# Mutating a helical minibinder against an SMI1/KNR4 family protein

The target is an SMI1/KNR4 family protein from Bacillaceae: MNNYNFLLKYIVNEDNTQNMKHEFYPLKKDEIKSAEERMGLSFPKELRNFYMTIGYGFMHRDLENQFNRLIDPHSVVDIRLREDFYEFDPDLELYEDDTKLVFFEIVEGFYLSIDFKEQSGKNAVYFVDTLICDSFGEFLMRYDQNSKFYYDLLES

The starting binder has 64 residues: DFEEMKEKIAEYFVKKISELEEELNSPGISKVERARIKQEMEEVVRKFVYMTRRIRLLEALAEQ

A model of the two together, with the target as the first chain:
């Protein structure tokens, strides 16, 4: 499950730059490391492994009214540090728990977070304080199969 | 207060778009890099529109 091979086909290359269900862009190791240096922390292990093996990008591109953005390392750090556009973002007030890291943008102002703390090698995924999945890997697997699997949990 | 927020947001927008345009115009840019940059430009535009709207709504509420 921490093997992300089921998503390899969605990595953008010279032959398939558009028209995929998901679009992931590869990352260089230095981009990940420099983001961690800015933040003063290592990324949660499951997320770091995803960055190292797949990259970052967008899921369910056919849902035109949503971003569904799995956020690149430096933008994750911008959000955490309240830099650039995020300096004045009023919606980030709900995401001030520093034991979690905003990593996914559903639509503007609505984010998912990943827990820094591991439980049996798993980093849990949250919407604010609501548990979505016990594992980032499980989240990706379920989300790949069903773009709406967590919607009932977002009822506020 | 709100004017300063709007000015800063516009500054970030101009800076980010200019950086992305410079990157997009780099010699030898690959098809994959071009697609990535265009996607990032779309994201910056959407965020700018969103943030501008949110600030104006807060401003209108404060004026009541």
């Amino acid at each position: 499950m921490n093997n992300y091979n089921f998503l390899l086909k969605y990595i953008v290359n010279e032959d398939n730059t558009q028209n995929m269900k998901h679009e992931f862009y590869p990352l260089k190791k230095d981009e990940i490391k420099s983001a961690e240096e800015r933040m003063g922390l290592s990324f949660p292990k499951e997320l770091r492994n995803f960055y190292m093996t797949i990259g970052y990008g967008f899921m369910h591109r056919d849902l035109e009214n949503q971003f569904n953005r799995l956020i690149d390392p430096h933008s994750v750090v911008d959000i955490r540090l309240r830099e650039d556009f995020y300096e004045f973002d009023p919606d980030l007030e709900l995401y001030e728990d520093d034991t979690k890291l905003v990593f996914f943008e559903i639509v503007e102002g609505f984010y998912l977070s990943i827990d820094f703390k591991e439980q049996s090698g798993k980093n849990a995924v949250y919407f604010v304080d609501t548990l979505i999945c016990d594992s980032f890997g499980e989240f990706l697997m379920r989300y790949d199969q069903n773009s709406k699997f967590y919607y009932d949990l977002l009822e506020s | 207060d709100f004017e300063e927020m709007k000015e800063k947001i516009a500054e970030y927008f101009v800076k980010k778009i200019s950086e992305l345009e410079e990157e997009l115009n780099s010699p030898g840019i690959s098809k994959v890099e071009r697609a990535r940059i265009k996607q990032e430009m779309e994201e910056v535009v959407r965020k700018f529109v969103y943030m501008t709207r949110r600030i104006r709504l807060l401003e209108a509420l404060a004026e009541q």

The site is mostly loops. Binder helix 1 lies against target F85 and F88, while helix 2 runs from target Y25, Y56 and F58, past R69 and E105, to P90 and D91. All structures here are models, so every effect on binding is a prediction.

Each mutant is compared with the template, the best design so far.

## S30→N/K31→G/Q39→Y/R46→H

This mutant ranks worse than the starting design. Binder Y39 lies against target Y25 and F58 but gives up glutamine's hydrogen bond to R61, and H46 loses arginine's salt bridge to target E108. G31 keeps a backbone hydrogen bond to target E14, and N30 changes little. The lost polar contacts may outweigh new salt bridges elsewhere.

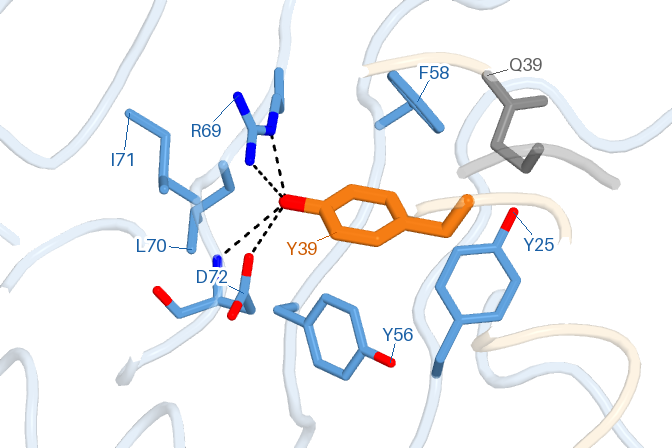
Q39→Y near target Y25, Y56 and F58, with the old side chain gray, the new one orange and target residues blue. In every panel, a dashed line is a polar contact in that particular model; a bond that most other predictions lack is treated as absent in the text.

## F13→Y/R54→W

The pair is predicted to be strongly deleterious, and no reliable complex emerges. In the template, binder F13 only grazes target F85, whereas R54 rests on P90 and pairs with D91. Tryptophan cannot supply that charge, a possible but unconfirmed cause.

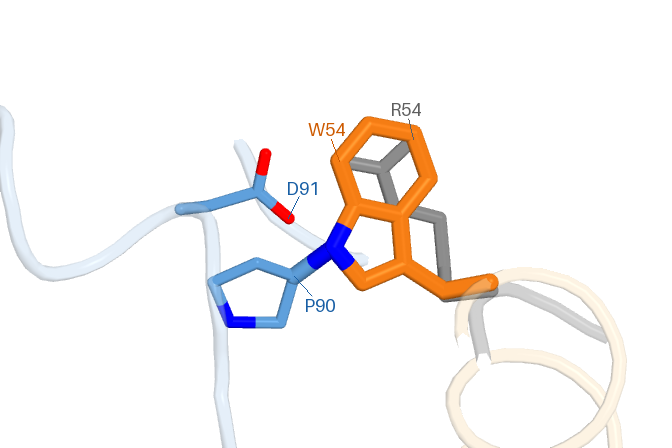
R54→W beside target P90 and D91.

## K31→R/A35→F/R36→Y/K47→I

These mutations rank far worse, leaving the binder's placement uncertain. They put aromatic rings at binder positions 35 and 36, near target Y25, and remove K47's salt bridge to target E105. Crowding is conceivable, but there are no dependable contacts to examine.

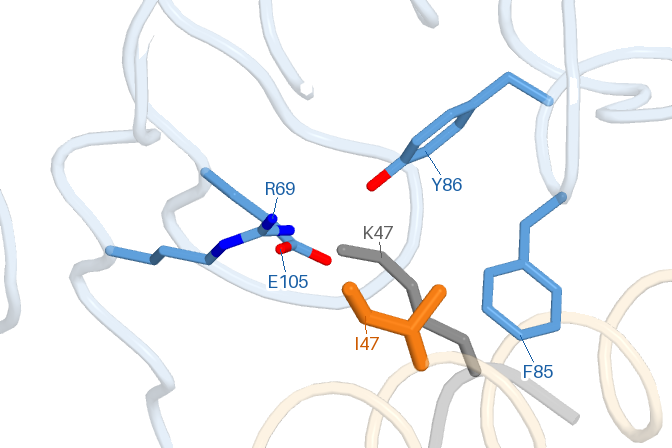
K47→I among target R69, F85, Y86 and E105.

## M5→W/K47→A/Y50→R/L58→W

The mutant ranks far worse, with no trustworthy docking. Tryptophans replace the binder's contacts with target F88 and P90, while the K47 salt bridge and Y50's hydrogen bond to target D91 are both disturbed. The blame cannot be apportioned.

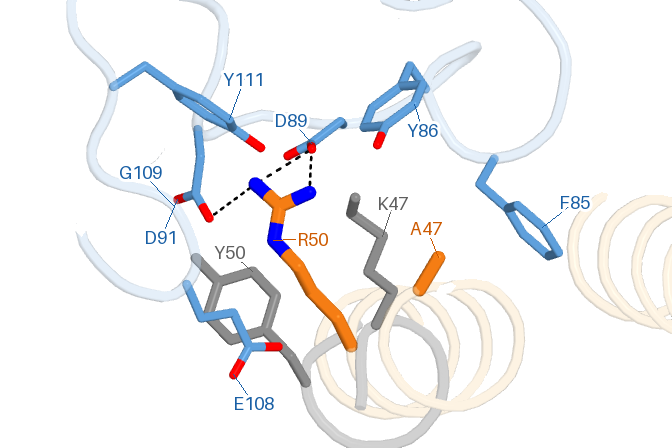
Y50→R and K47→A near target F85, Y86, D91 and E108.

## F13→K/K47→L

This combination is predicted to be strongly beneficial and becomes the template. Binder K47 paired with target E105 but also sat near the positive R69. Leucine gives up both charge interactions and nestles against target F85 and Y86. Binder K13 meets F85 more fully than phenylalanine did, presumably through its aliphatic stem. Better coverage of this aromatic patch may explain the gain, though neither mutation is tested alone.

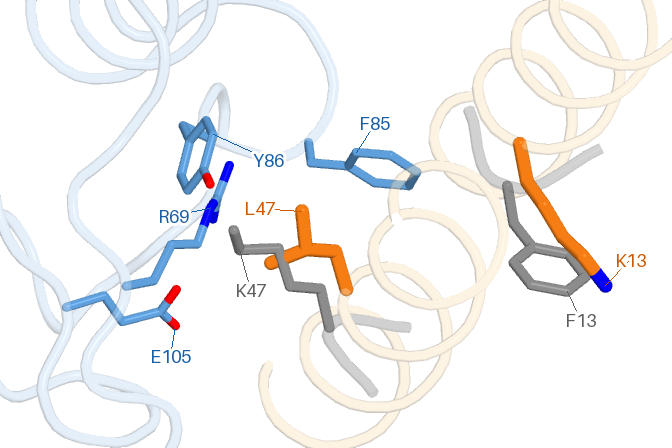
K47→L and F13→K with target R69, F85, Y86 and E105.

## R46→K/F48→Y

Together these rank far worse than the new template. Binder R46 bridges target E105 and E108, whereas lysine keeps only the contact with F67. Y48, like the phenylalanine before it, just brushes target F85. The likelier cause is the loss of arginine's longer reach and broad guanidinium group.

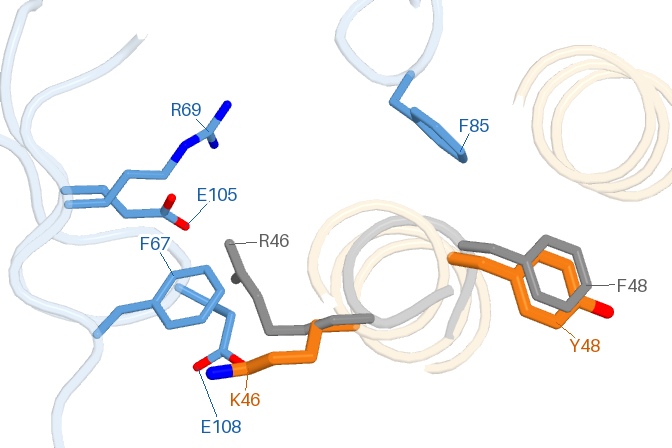
R46→K and F48→Y with target F67, F85, E105 and E108.

## Q39→V/L47→K

The predicted effect is neutral, so the template stays. Binder V39 retains target F58 but loses Y25 and the hydrogen bond to R61. K47 regains its bridge to target E105, still near R69, while touching both F85 and Y86. Lysine is thus tolerated in this setting, which cautions against crediting leucine alone for the earlier gain.

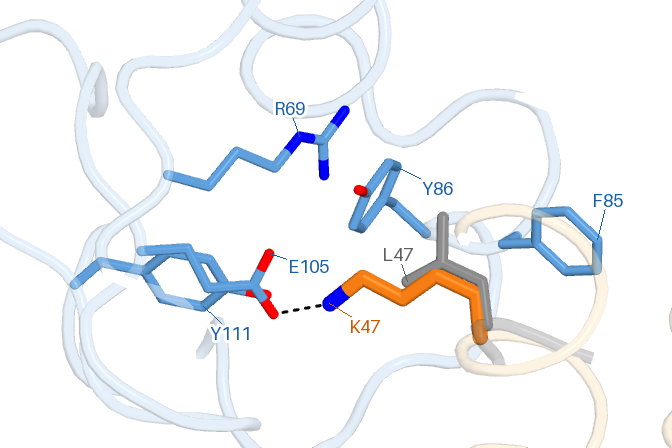
L47→K among target R69, F85, Y86 and E105.

## Q39→V/L47→K/M51→D/L58→M

This set ranks worse. Since the first two mutations were neutral together, suspicion falls on the others. Binder D51 replaces methionine's contacts with target F85 and D89 by a negative charge near D89, and M58 makes scant contact with target P90. K47 also lacks its salt bridge here.

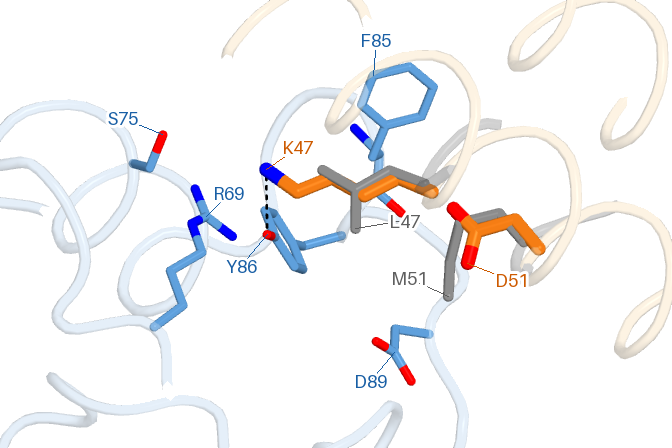
L47→K and M51→D near target R69, F85, Y86 and D89.

## K16→H/Q39→V/E43→V/F48→Y

These mutations are predicted to be beneficial, and all are carried forward. Binder K16 had no consistent partner, but histidine hydrogen-bonds to target D84 and leans on F85, which Y48 now also contacts. V43 removes an acid from near target E105 and touches F58 and F67, while V39 covers Y25 and F58. Binder E42 picks up target R61, although R46 loses E105. Added nonpolar contact and less repulsion plausibly share the credit.

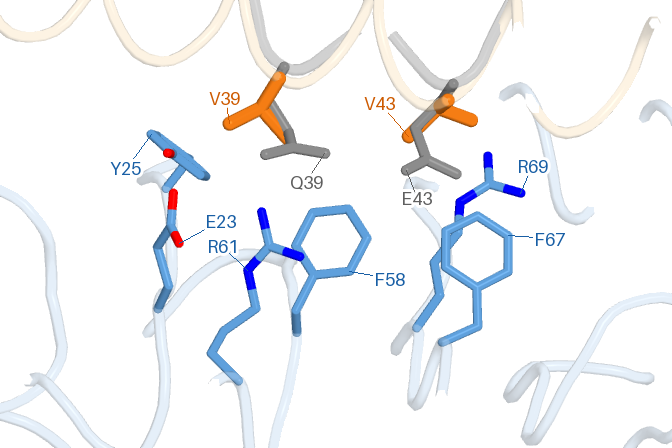
Q39→V and E43→V facing target Y25, F58, R61 and F67.

## H16→K/V39→T/V43→L/Y48→F

The result ranks far worse. Binder T39 loses target Y25, and the longer L43 shifts from F58 toward R69. K16 trades a hydrogen bond for a salt bridge to target D84, and F48 still meets F85. Binder E42 and L47 also lose target R61 and Y86, respectively, suggesting that the valines help seat the helix.

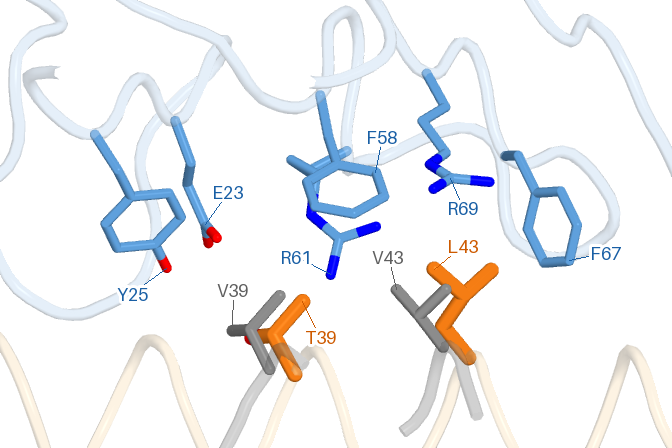
V39→T and V43→L facing target Y25, F58, F67 and R69.

## I9→V/L47→P

Here the prediction is strongly deleterious. Both new binder residues keep target F85, but V9 no longer reaches F88 and P47 loses Y86. Proline lacks a backbone amide hydrogen and probably distorts helix 2, consistent with binder V43 leaving target F67.

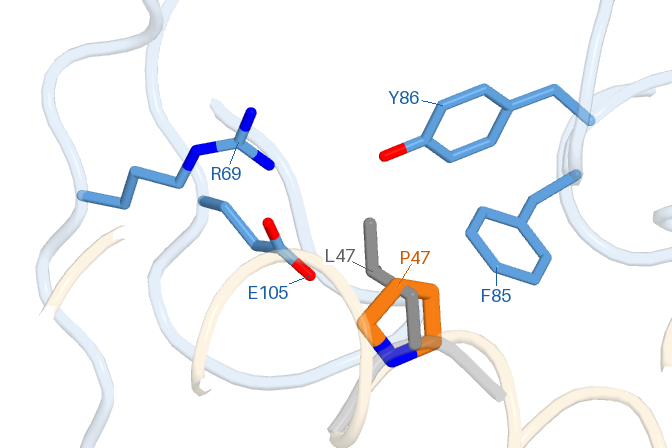
L47→P beside target F85 and Y86.

## V39→I/E40→V/R46→L/R54→A

This mutant ranks far worse. Binder I39 keeps valine's partners, but V40 loses the hydrogen bond to target Y56. L46 and A54 still touch target F67 and P90, yet forfeit the salt bridges to E108 and D91. Nonpolar contact alone seems a poor substitute for these polar anchors.

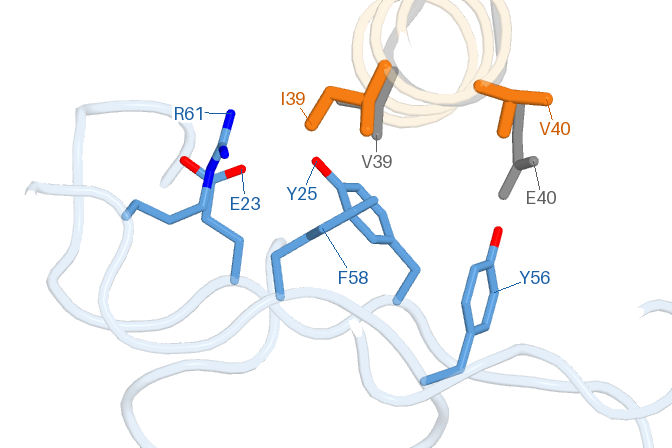
V39→I and E40→V near target Y25, Y56 and F58.

## I9→T/H16→Y/L47→E/E63→K

The combination is predicted to be deleterious. Binder E47 pairs with target R69 and hydrogen-bonds to Y86, but lies near E105, mirroring lysine's conflict. Y16 preserves histidine's contacts, and position 63 stays off the interface. Binder T9 and M51 both lose target F88, which may matter as much as the charge.

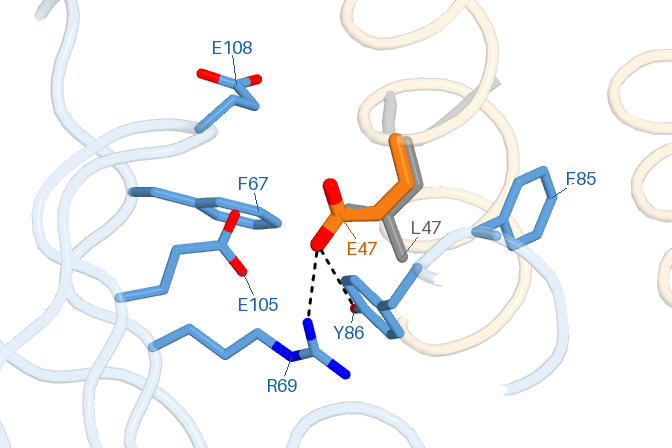
L47→E among target R69, F85, Y86 and E105.

## I9→P/K31→E/Y50→E/M51→V

These changes rank worse. Binder E50 loses tyrosine's hydrogen bonds to target D89 and D91 and brings an acid into an acidic region. P9 and V51 both lose target F88, and E31 largely withdraws from target E14. Proline may also unsettle helix 1, where K8 loses its bridge to target E87.

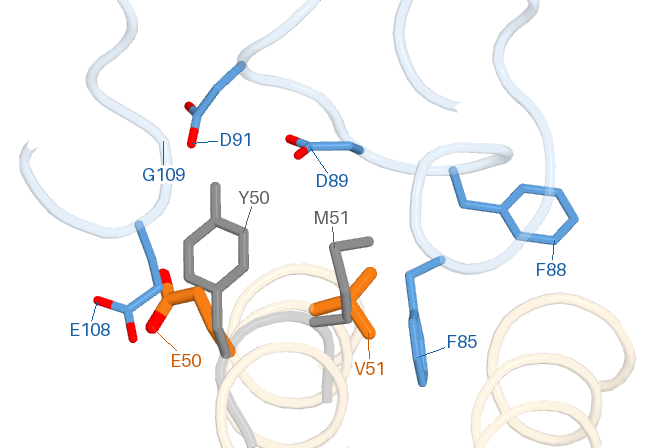
Y50→E and M51→V near target F88, D89, D91 and E108.

## E40→M/M51→K

The pair is predicted to be neutral and is not kept. Binder M40 gives up the hydrogen bond to target Y56 but removes a charge near D72. K51 leaves target F88, lies along F85 and Y86, and pairs with D89. Better electrostatics may offset the aromatic contacts lost by binder I9, L47 and Y48.

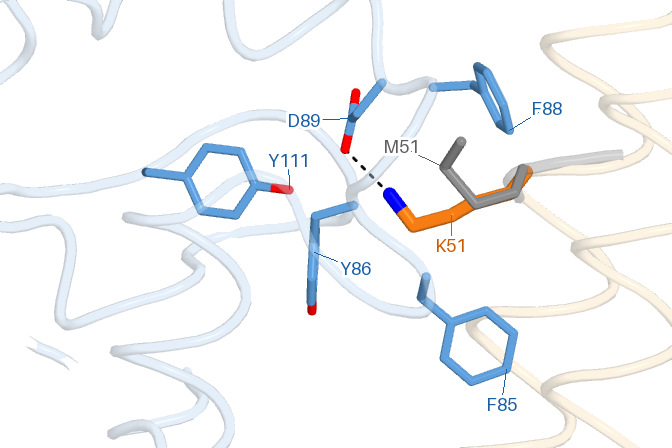
M51→K among target F85, Y86, F88 and D89.

## R36→L/E42→D/R46→N/Y48→F

This mutant ranks far worse. Binder L36 keeps target Y25 and Y56, but the shorter D42 and N46 lose the salt bridges to R61 and E108, and F48 draws back from F85. The missing bridges are plausible, though unproven, causes.

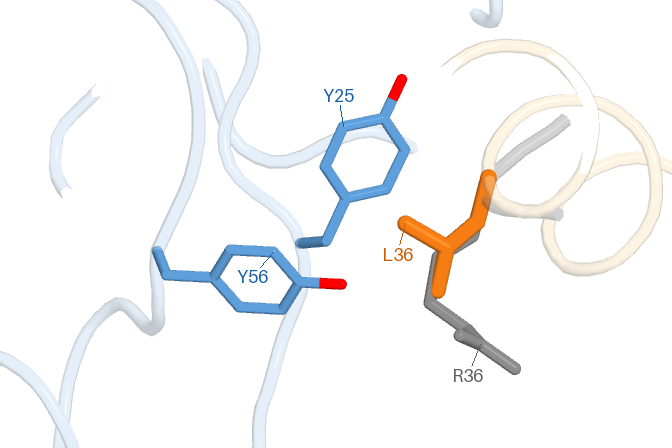
R36→L against target Y25 and Y56.

## The resulting design

The best design carries F13→K/K16→H/Q39→V/E43→V/K47→L/F48→Y. It ranks far better than the start, with a confidently predicted interface.

Its sequence is: DFEEMKEKIAEYKVKHISELEEELNSPGISKVERARIKVEMEVVVRLYVYMTRRIRLLEALAEQ

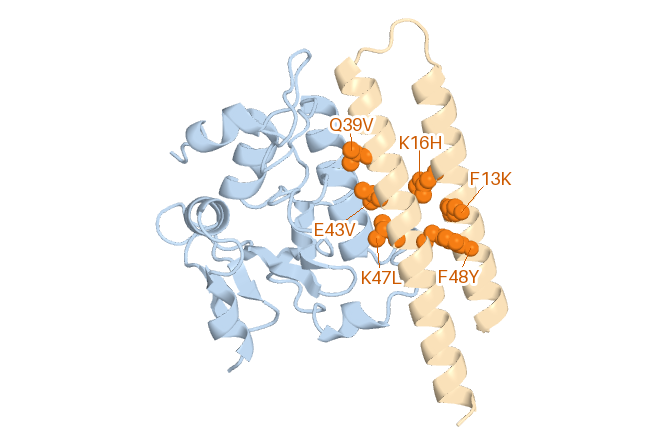
The final complex, with the target pale blue, the binder pale orange and mutated side chains as orange spheres.

## What this target wants

The predictions favor nonpolar cover for the target's aromatic residues. Binder M5, I9, V44, L47, Y48 and M51 gather around target F85, Y86 and F88, with H16 adding a hydrogen bond to D84. Compact valines at binder 39 and 43 suit target Y25, F58 and F67, while binder R36 lies along Y25 and Y56.

Around these patches, the models favor long polar side chains: binder E42 for target R61, R46 for E108, Y50 for D89 and D91, and R54 for D91. Every mutant replacing R46 ranks lower, even with lysine. Positions 47 and 51 can accept lysine in some combinations.

The predictions argue against prolines within the helices, acids at binder 50 or 51, a shorter side chain at 9, and trading salt bridges for hydrophobic bulk. Because mutations always come in groups, each of these preferences remains an inference.